User: The target is the phosphocarrier protein HPr from Ferrimonas, and the binder is a nanobody, each numbered sequentially along its chain.
Target sequence: MYRQSVTIAAKQGIHTRPAALLVQQAKQFPCDIIVYCNGKQASAKSLYRLQTLSLAHGTEIEVSATGDQAEQAVTSLCRFIANMD
Starting nanobody sequence: EVQLQESGGGLVQAGGSLRLSCAASGRSVSDLTMGWFRQAPGKEREFVAEIDAYDDDTYYADSVKGRFTISRDNAKNTVYLQMNSLKPEDTAVYYCAAIDLRYDYGDYWGQGTQVTVSS

Folding the sequences together gives this model.
């Protein structure tokens, strides 16, 4: 299992379009990827579930992954989240 | 522009089954991540089920897992929600939703269909 924290850079938060792009990145990896925010969690591959987390600008969240390519997935997604917008 | 039309709602006894349909127009359902949401009076709208564009991965709310199944029929450009083992707490207006992953990343909603589960 690999984990990394990241602060959401997107000024309007991760909503419909940014969320869809994040899901698209997550689906490139075969591993299970979980986003944790404010005591809630969702798969990074579920567009509607991910949006239920209220991923607001400036929020520190955690990305974790287990399985094949987990370290690459966490590193890549955290970089993507930190550089959105 | 994507338009969504729900159908199949109605009154059903607890333990019964119902199938909702969501017909899409203006876009192929294969390019849409689609879902079902529901809202009971006085409550917030809640996620029920999702079927993803392209790969057809599915996700469910814990409260419906094992009882509800979302599916897609590309030939009819329609998404379904098969609801089995219905309970009174499933009573709500059910909304079809879609996010266009190919063209505009638009977020689209149907007008809703009432499902009422009686004891």
């Amino acid at each position: 299992m690999y984990r990394q924290s990241v602060t959401i850079a997107a000024k309007q938060g991760i909503h419909t379009r940014p969320a869809a792009l994040l899901v698209q990145q997550a689906k490139q990896f075969p591993c299970d990827i979980i986003v944790y925010c404010n005591g809630k969690q969702a798969s990074a591959k579920s567009l509607y579930r991910l949006q239920t987390l209220s991923l607001a600008h400036g929020t520190e969240i955690e990305v974790s992954a287990t399985g094949d390519q987990a370290e690459q997935a966490v590193t890549s997604l955290c970089r993507f989240i930190a550089n959105m917008d | 522009e994507v338009q969504l039309q729900e159908s199949g709602g109605g009154l059903v006894q607890a333990g019964g089954s119902l199938r909702l349909s969501c017909a899409a127009s203006g876009r192929s359902v294969s390019d849409l991540t689609m879902g079902w949401f529901r809202q009971a009076p006085g409550k917030e709208r809640e996620f029920v089920a999702e079927i993803d564009a392209y790969d057809d991965d599915t996700y469910y709310a814990d409260s419906v897992k094992g009882r509800f199944t979302i599916s897609r029929d590309n030939a009819k450009n329609t998404v379904y929600l098969q609801m089995n083992s219905l309970k009174p707490e499933d009573t709500a207006v059910y909304y079809c939703a879609a996010i266009d992953l190919r063209y505009d990343y638009g977020d689209y909603w149907g007008q809703g269909t009432q499902v009422t589960v009686s004891s």

Model: Everything said here about structure or binding is computed; none of it has been measured.

User: True or false: changing the binder's glutamate 50 to isoleucine gives a candidate predicted to bind the target less tightly than the working design, which for now is the starting nanobody.

Model: True; it is predicted to bind far less tightly, so the working design stays. Glu50 sits in CDR2. Its side chain hydrogen-bonds to the target's Ser46 and to the backbone of Leu47 and Tyr48, and it also rests against Ser46 and Tyr48. With isoleucine, the model finds no placement of the complex it can trust, so there are no new contacts to read. A likely reason is that isoleucine's side chain is nonpolar and cannot make any of those hydrogen bonds.

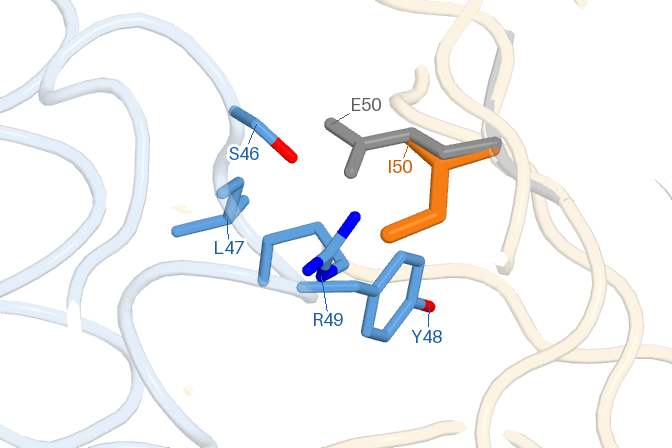
Glutamate 50 to isoleucine, with the old side chain in gray, the new one in orange and the target's Ser46, Leu47, Tyr48 and Arg49 in blue; the variant is laid onto the earlier design's pose. Dashes in these pictures mark polar contacts in a single prediction; some don't hold up in repeat predictions, and the text doesn't count them.

User: Next, four changes together: aspartate 52 to asparagine and tyrosine 59 to aspartate in CDR2, and isoleucine 99 to alanine and tyrosine 105 to tryptophan in CDR3. What is their predicted effect on binding?

Model: Negative, and strongly so; the working design stays. Asp52 forms a salt bridge with the target's Lys27, while Asn52 only touches that lysine. Tyr59 lies against Lys45 and Ser46; Asp59 instead hydrogen-bonds to Ser46 and forms a salt bridge with Arg49. Ile99 touches Thr16, Leu47 and Tyr48, whereas Ala99 keeps just a backbone hydrogen bond to Tyr48. Trp105 covers Arg17 and Ala20, as Tyr105 did. The lost charge at 52 and lost bulk at 99 may both hurt, but the four changes cannot be separated.

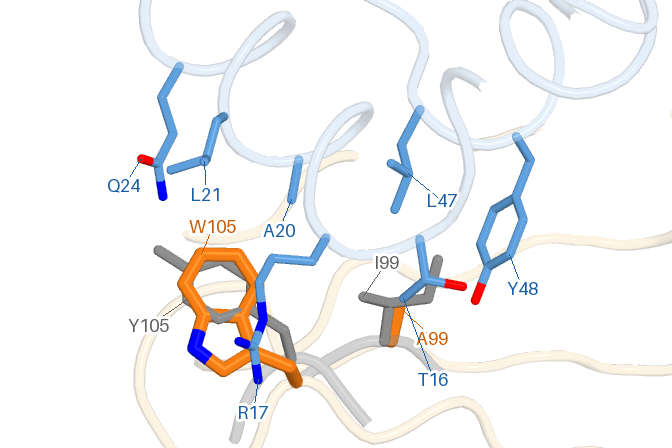
Tyrosine 105 to tryptophan and isoleucine 99 to alanine, near the target's Thr16, Arg17, Ala20, Leu47 and Tyr48.

User: How is the predicted thermodynamic favourability of binding affected by alanine 97 to isoleucine, at the start of CDR3?

Model: It goes down by a wide margin, and the working design stays. Ala97 rests on the target's Tyr48, and so does Ile97. Around it, though, Ala98 loses its backbone hydrogen bond to Tyr48 and Ile99 loses its contact with the same residue. Other contacts appear: Tyr59 with Ser43, Leu101 with Ala20, and a salt bridge from Asp62 to Arg49. The larger side chain may disturb its neighbours in this particular background, though the mixed contacts do not settle it.

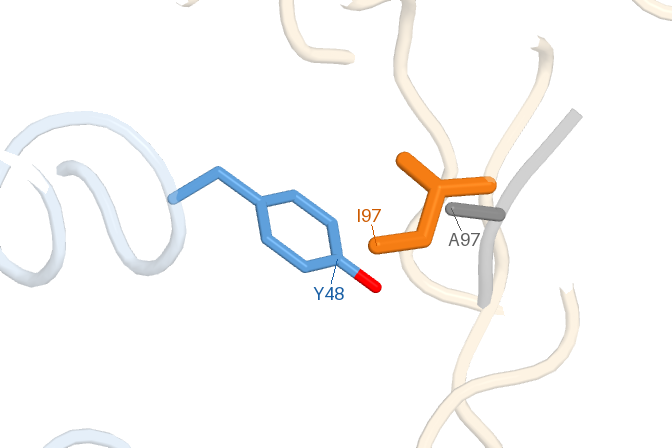
Alanine 97 to isoleucine, beside the target's Tyr48.

User: True or false: a candidate with glycine 35 to aspartate, aspartate 55 to tryptophan, alanine 97 to leucine and tyrosine 105 to alanine is predicted to bind less tightly than the working design.

Model: True, and the predicted loss is large; the working design stays. Gly35, in CDR1, only grazes the target's Tyr48, and Ala97 rests on that same residue. Asp55, in CDR2, forms a salt bridge with Lys27, and Tyr105 covers Arg17 and Ala20. The model gives no dependable pose for the variant. Losing the negative charge at 55 and the aromatic ring at 105 could each contribute, but nothing here isolates either.

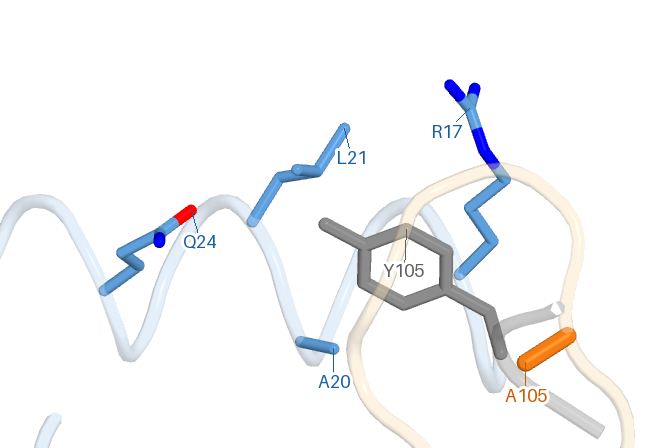
Tyrosine 105 to alanine, near the target's Arg17, Ala20, Leu21 and Gln24, with the variant laid onto the earlier design's pose.

User: Now glycine 35 to aspartate, aspartate 57 to glutamine, alanine 97 to leucine and aspartate 107 to glutamine. The predicted effect?

Model: Negative, again by a wide margin, so the working design is unchanged. Asp57, in CDR2, is another salt-bridge partner for the target's Lys27; glutamine is uncharged and cannot replace that. Asp107, late in CDR3, merely brushes Thr16 and Tyr48. Gly35 and Ala97 both sit by Tyr48. No reliable pose emerges, and the lost charge at 57 is only one candidate cause among four changes.

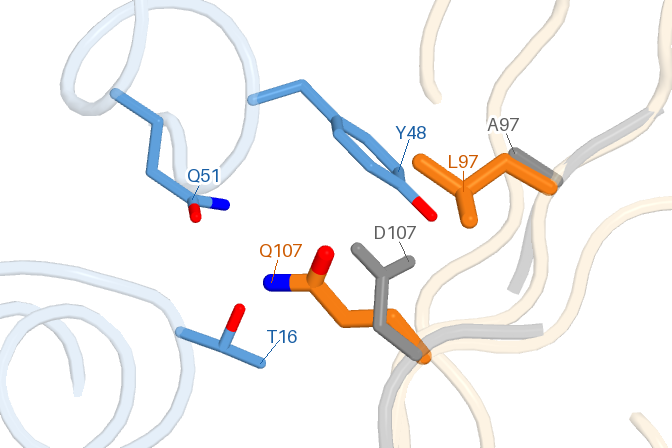
Aspartate 107 to glutamine and alanine 97 to leucine, near the target's Thr16, Tyr48 and Gln51, with the variant laid onto the earlier design's pose.

User: How do tyrosine 59 to leucine, isoleucine 99 to tyrosine and tyrosine 105 to histidine, made together, affect the predicted favourability of binding?

Model: It drops sharply, and the working design stays. All three positions touch the target: Tyr59 meets Lys45 and Ser46, Ile99 meets Thr16, Leu47 and Tyr48, and Tyr105 meets Arg17 and Ala20. The model cannot place the variant with confidence. Altering the size and polarity of three contact residues at once may be too much, but which change matters most is unknown.

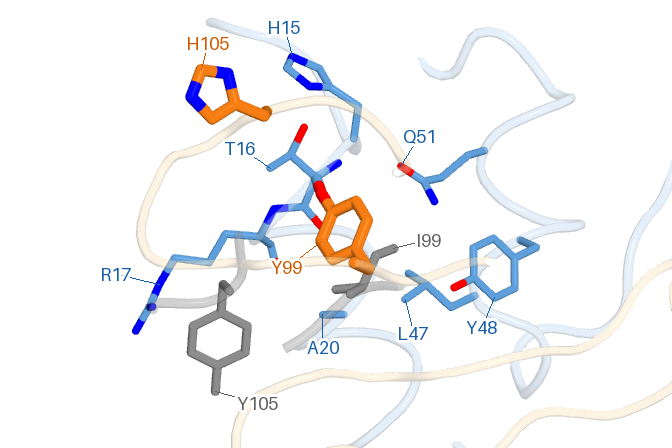
Isoleucine 99 to tyrosine and tyrosine 105 to histidine, near the target's Thr16, Arg17, Ala20, Leu47 and Tyr48.

User: True or false: with methionine 34 to serine, aspartate 52 to histidine, alanine 97 to isoleucine and aspartate 104 to asparagine, the candidate is predicted to bind less tightly than the working design.

Model: False; it is predicted to bind more tightly, and it becomes the working design with all four changes. His52 hydrogen-bonds to the target's Lys27 where Asp52 made a salt bridge. Ile97 rests on Tyr48, as Ala97 did. Ser34, in CDR1, still just grazes Tyr48, and Asn104, in CDR3, now brushes Arg17. Glu50 gains a hydrogen bond to the backbone of Arg49 but loses the one to Ser46. Isoleucine 97 did badly alone, so its companions may offset its cost; the contacts do not show how.

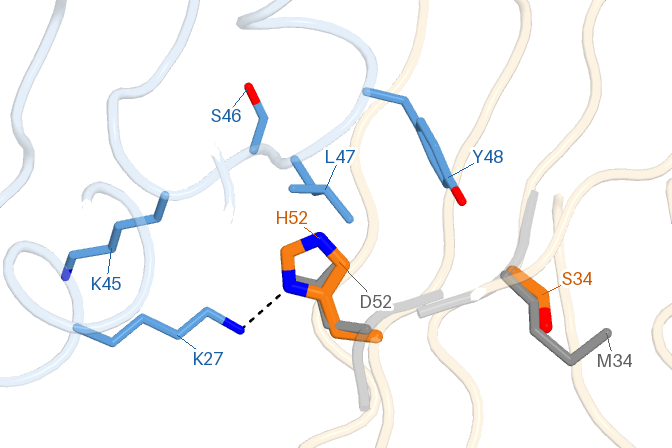
Aspartate 52 to histidine and methionine 34 to serine, near the target's Lys27, Ser46, Leu47 and Tyr48.

User: On that new working design, what does histidine 52 to glutamate do to predicted binding?

Model: Negative, and heavily; His52 stays in the working design. His52 hydrogen-bonds to the target's Lys27. A negatively charged glutamate might be expected to suit a lysine, yet the model finds no pose it can trust. The contacts therefore don't explain the result, and opposite charge alone is evidently not enough for a good prediction here.

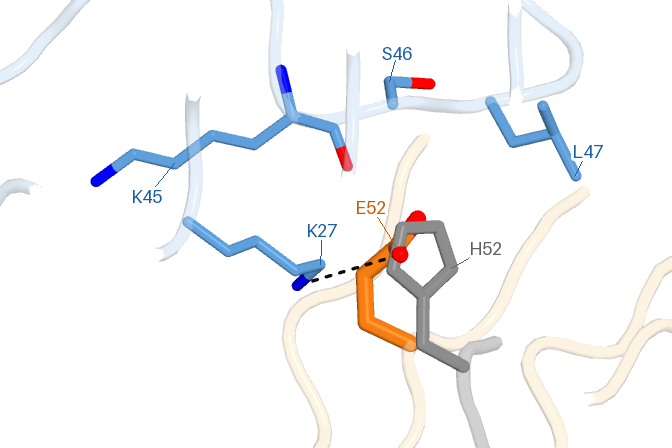
Histidine 52 to glutamate, near the target's Lys27, Lys45, Ser46 and Leu47.

User: How is predicted favourability affected by threonine 33 to alanine, aspartate 57 to lysine and aspartate 107 to lysine together?

Model: It goes down a long way, and the working design stays. Asp57 forms a salt bridge with the target's Lys27; Lys57 has no lasting contact, as expected when like charges face each other. Thr33, in CDR1, touches Leu47, while Ala33 makes only a backbone hydrogen bond to Tyr48. Asp107 now hydrogen-bonds to Thr16 and Tyr48; Lys107 bonds to Thr16 and Gln51 instead. The charge reversal at 57 is a plausible culprit, but it is not isolated.

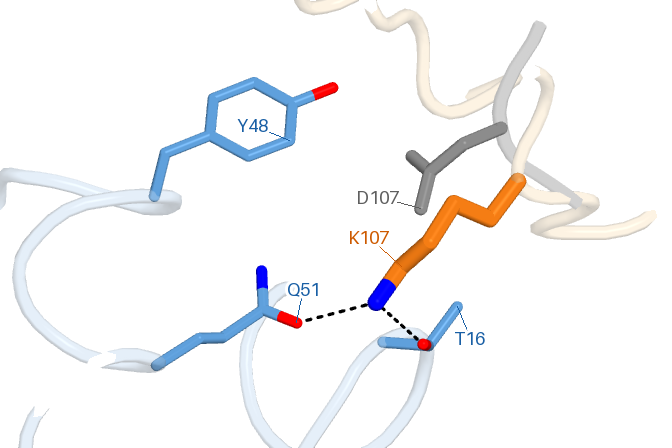
Aspartate 107 to lysine, near the target's Thr16, Tyr48 and Gln51.

User: True or false: changing aspartate 55 to glutamate gives a candidate predicted to bind less tightly than the working design.

Model: True; predicted binding is weaker, though not drastically, and Asp55 stays. Both acids form a salt bridge with the target's Lys27. Elsewhere, Glu50 regains its hydrogen bond to Ser46 while Phe47, a framework residue, loses touch with Thr52. Since the charge is the same, glutamate's extra length may fit less well, but the contacts give little direct evidence.

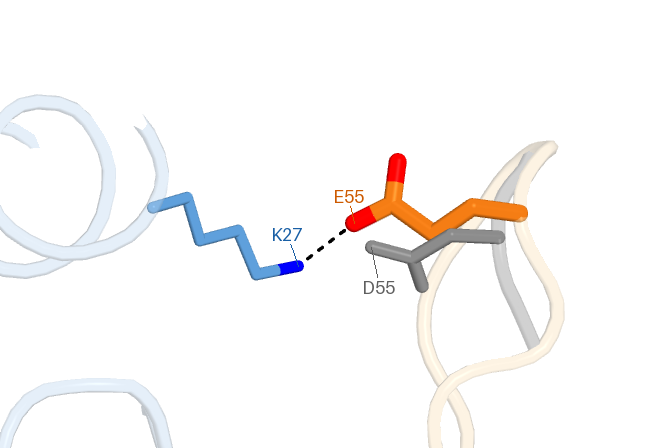
Aspartate 55 to glutamate, beside the target's Lys27.

User: Next, histidine 52 to aspartate, glycine 106 to asparagine and aspartate 107 to leucine. The predicted effect?

Model: Negative, to a moderate degree; the working design stays. Asp52 restores the salt bridge with the target's Lys27 in place of histidine's hydrogen bond. Leu107 merely grazes Thr16 and Tyr48, giving up the hydrogen bonds Asp107 made to both. Position 106 has no steady contact either way. Glu50 regains Ser46 but loses the backbone of Arg49. Leucine's inability to hydrogen-bond through its side chain may cost something, but the three changes are not separated.

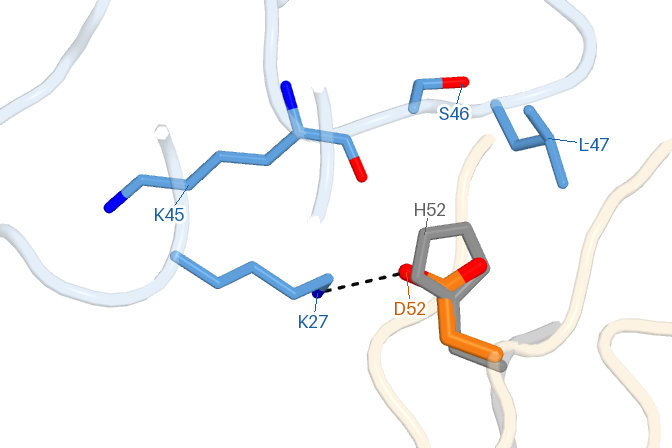
Histidine 52 to aspartate, near the target's Lys27, Lys45, Ser46 and Leu47.

User: How do histidine 52 to aspartate, tyrosine 54 to glycine and isoleucine 97 to alanine together affect predicted favourability?

Model: It goes down, again without collapsing, and the working design stays. Asp52 forms a salt bridge with the target's Lys27, but Asp57 loses its own to the same lysine, so no charge pairing is gained overall. Ala97 only skims Tyr48, where Ile97 rests firmly. Tyr54, in CDR2, has no steady contact, and neither does Gly54. The smaller side chain at 97 may weaken the hold on Tyr48, though the trio hides each change's share.

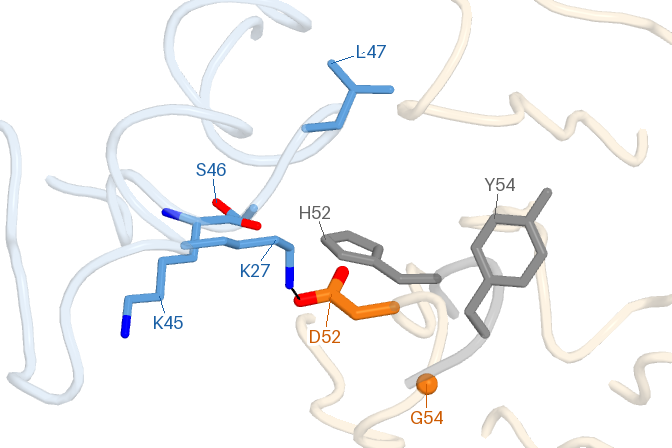
Histidine 52 to aspartate and tyrosine 54 to glycine, near the target's Lys27, Lys45, Ser46 and Leu47.

User: True or false: isoleucine 99 to methionine gives a candidate predicted to bind less tightly than the working design.

Model: False; it is predicted to bind more tightly, and Met99 joins the working design. In the previous pose Ile99 only grazes the target's Thr16, Leu47 and Tyr48. Met99 settles against Thr16 and Leu47 and adds a backbone hydrogen bond to Tyr48. Ala98 regains its backbone bond to Tyr48 too, while Leu101 loses contacts with Arg17 and Leu47. This change stands alone, so the gain is its own; a longer, flexible, nonpolar side chain probably fills the space better.

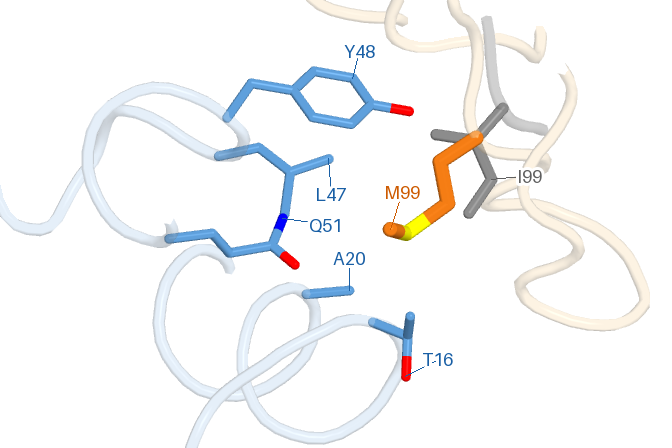
Isoleucine 99 to methionine, near the target's Thr16, Ala20, Leu47, Tyr48 and Gln51.

User: With Met99 in place, what do serine 34 to methionine, leucine 101 to valine and aspartate 107 to leucine do to predicted binding?

Model: Positive; all three enter the working design, and position 34 returns to its original methionine. Met34 grazes the target's Tyr48, which Ser34 did not steadily reach. Val101 rests against Ala20, where Leu101 barely met it. Leu107 trades a hydrogen bond to Tyr48 for light contact with Thr16 and Tyr48. Met99 now touches Tyr48 as well. More nonpolar contact may outweigh the lost hydrogen bond, but the credit belongs to the set.

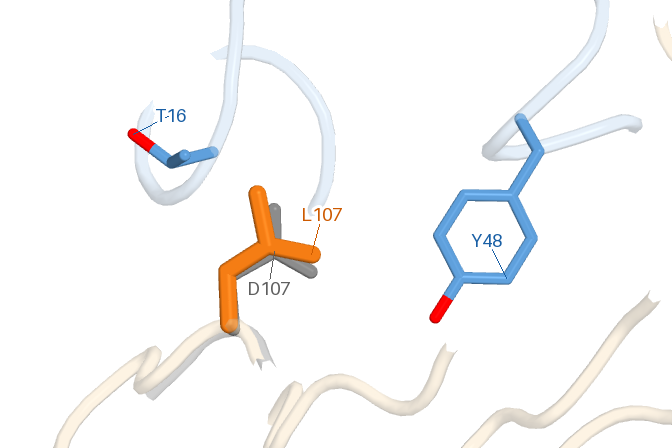
Aspartate 107 to leucine, near the target's Thr16 and Tyr48.

User: How does glutamate 50 to arginine affect predicted favourability?

Model: It falls steeply, and Glu50 stays. In this design Glu50 hydrogen-bonds to the target's Ser46 and to the backbone of Leu47, Tyr48 and Arg49. The model has no trustworthy pose with arginine. Arginine is larger and positively charged, which probably sits badly near the target's own Lys45 and Arg49.

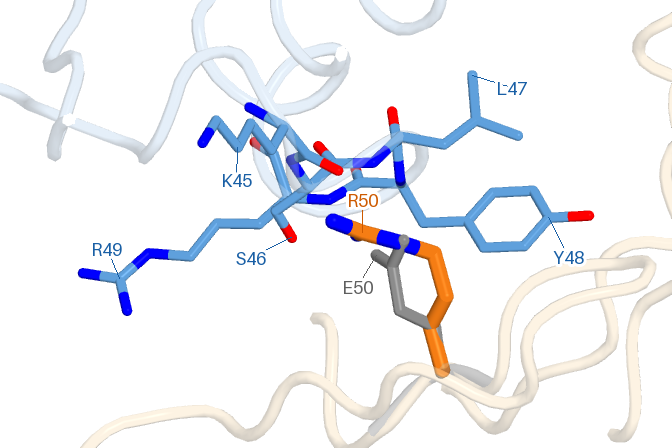
Glutamate 50 to arginine, near the target's Lys45, Ser46, Leu47, Tyr48 and Arg49, with the variant laid onto the earlier design's pose.

User: True or false: glycine 35 to leucine, glutamate 50 to lysine, histidine 52 to asparagine and tyrosine 59 to valine together give a candidate predicted to bind less tightly than the working design.

Model: True, by a large predicted margin, so the working design stays. Lys50 replaces the acid that bonds to Ser46 and the backbone of residues 47 to 49 on the target. His52 contacts Lys27, Tyr59 covers Lys45 and Ser46, and Gly35 grazes Tyr48. No dependable pose results. Reversing the charge at 50 is again a likely problem, but three other changes come with it.

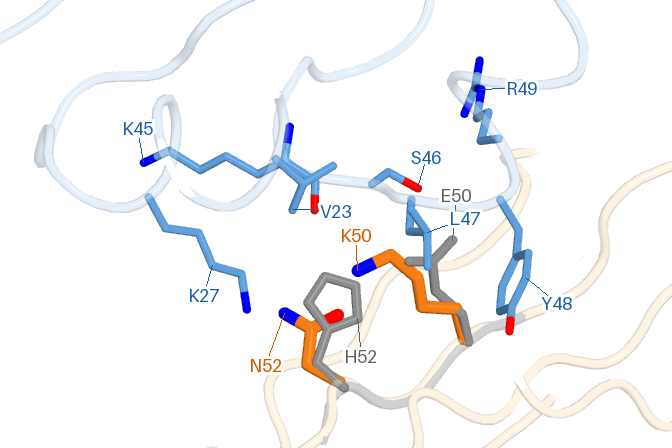
Glutamate 50 to lysine and histidine 52 to asparagine, near the target's Lys27, Ser46, Leu47, Tyr48 and Arg49, with the variant laid onto the earlier design's pose.

User: And glutamate 50 to leucine, tyrosine 59 to aspartate and tyrosine 105 to phenylalanine: the predicted effect?

Model: Negative, and severely; the working design stays. Leu50 cannot make Glu50's side-chain hydrogen bonds. Asp59 replaces the aromatic ring lying on the target's Lys45 and Ser46. Phe105 keeps a ring for Arg17 and Ala20 but lacks tyrosine's hydroxyl. The model again reaches no firm pose. Losing Glu50 fits the result, though the other two changes may add to it.

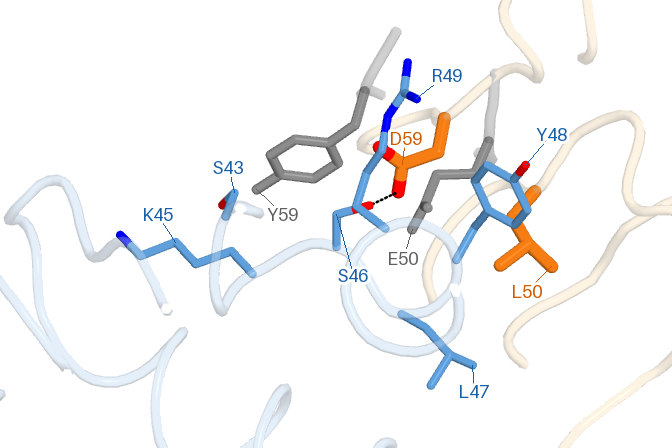
Glutamate 50 to leucine and tyrosine 59 to aspartate, near the target's Ser43, Lys45, Ser46, Leu47, Tyr48 and Arg49.

User: Which design stands as the overall best?

Model: The one carrying His52, Ile97, Met99, Val101, Asn104 and Leu107, predicted to bind far more tightly than the starting nanobody.
Best design sequence: EVQLQESGGGLVQAGGSLRLSCAASGRSVSDLTMGWFRQAPGKEREFVAEIHAYDDDTYYADSVKGRFTISRDNAKNTVYLQMNSLKPEDTAVYYCIAMDVRYNYGLYWGQGTQVTVSS

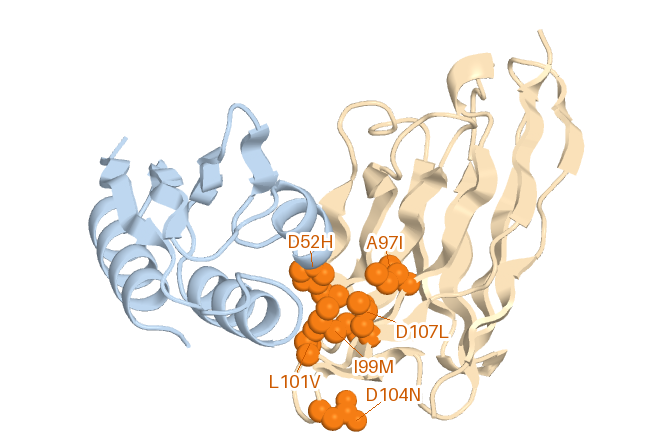
The whole final complex, with the target in pale blue, the binder in pale orange and the side chains that differ from the start as orange spheres.

User: So what does this target want from a binder?

Model: The predictions favor, above all, an acid at binder position 50. Glu50 bonds to the target's Ser46 and the backbone of residues 47 to 49, and isoleucine and arginine each fail there alone. Around the target's Lys27, they favor aspartate at 55, where even glutamate does worse, and probably at 57, though changes there always came in groups. At 52, histidine is the safest choice: glutamate fails alone, while aspartate served the starting design but appears only in weaker sets afterwards.

The target's Tyr48, Leu47 and Thr16 want nonpolar side chains. Methionine at 99 has the clearest support. Isoleucine at 97 depends on its surroundings, harmful alone in the starting design yet part of a better set later. Valine at 101 and leucine at 107 are supported only as a group, and leucine 107 also appears in a weaker one.

Tyrosines at 59 and 105 are worth keeping, since every set that replaced either did much worse, though neither was tested alone. What to avoid is clearest at 50, where a nonpolar or positively charged side chain is costly. Positive charge facing Lys27 looks unwise too, and so does changing several contact residues at once.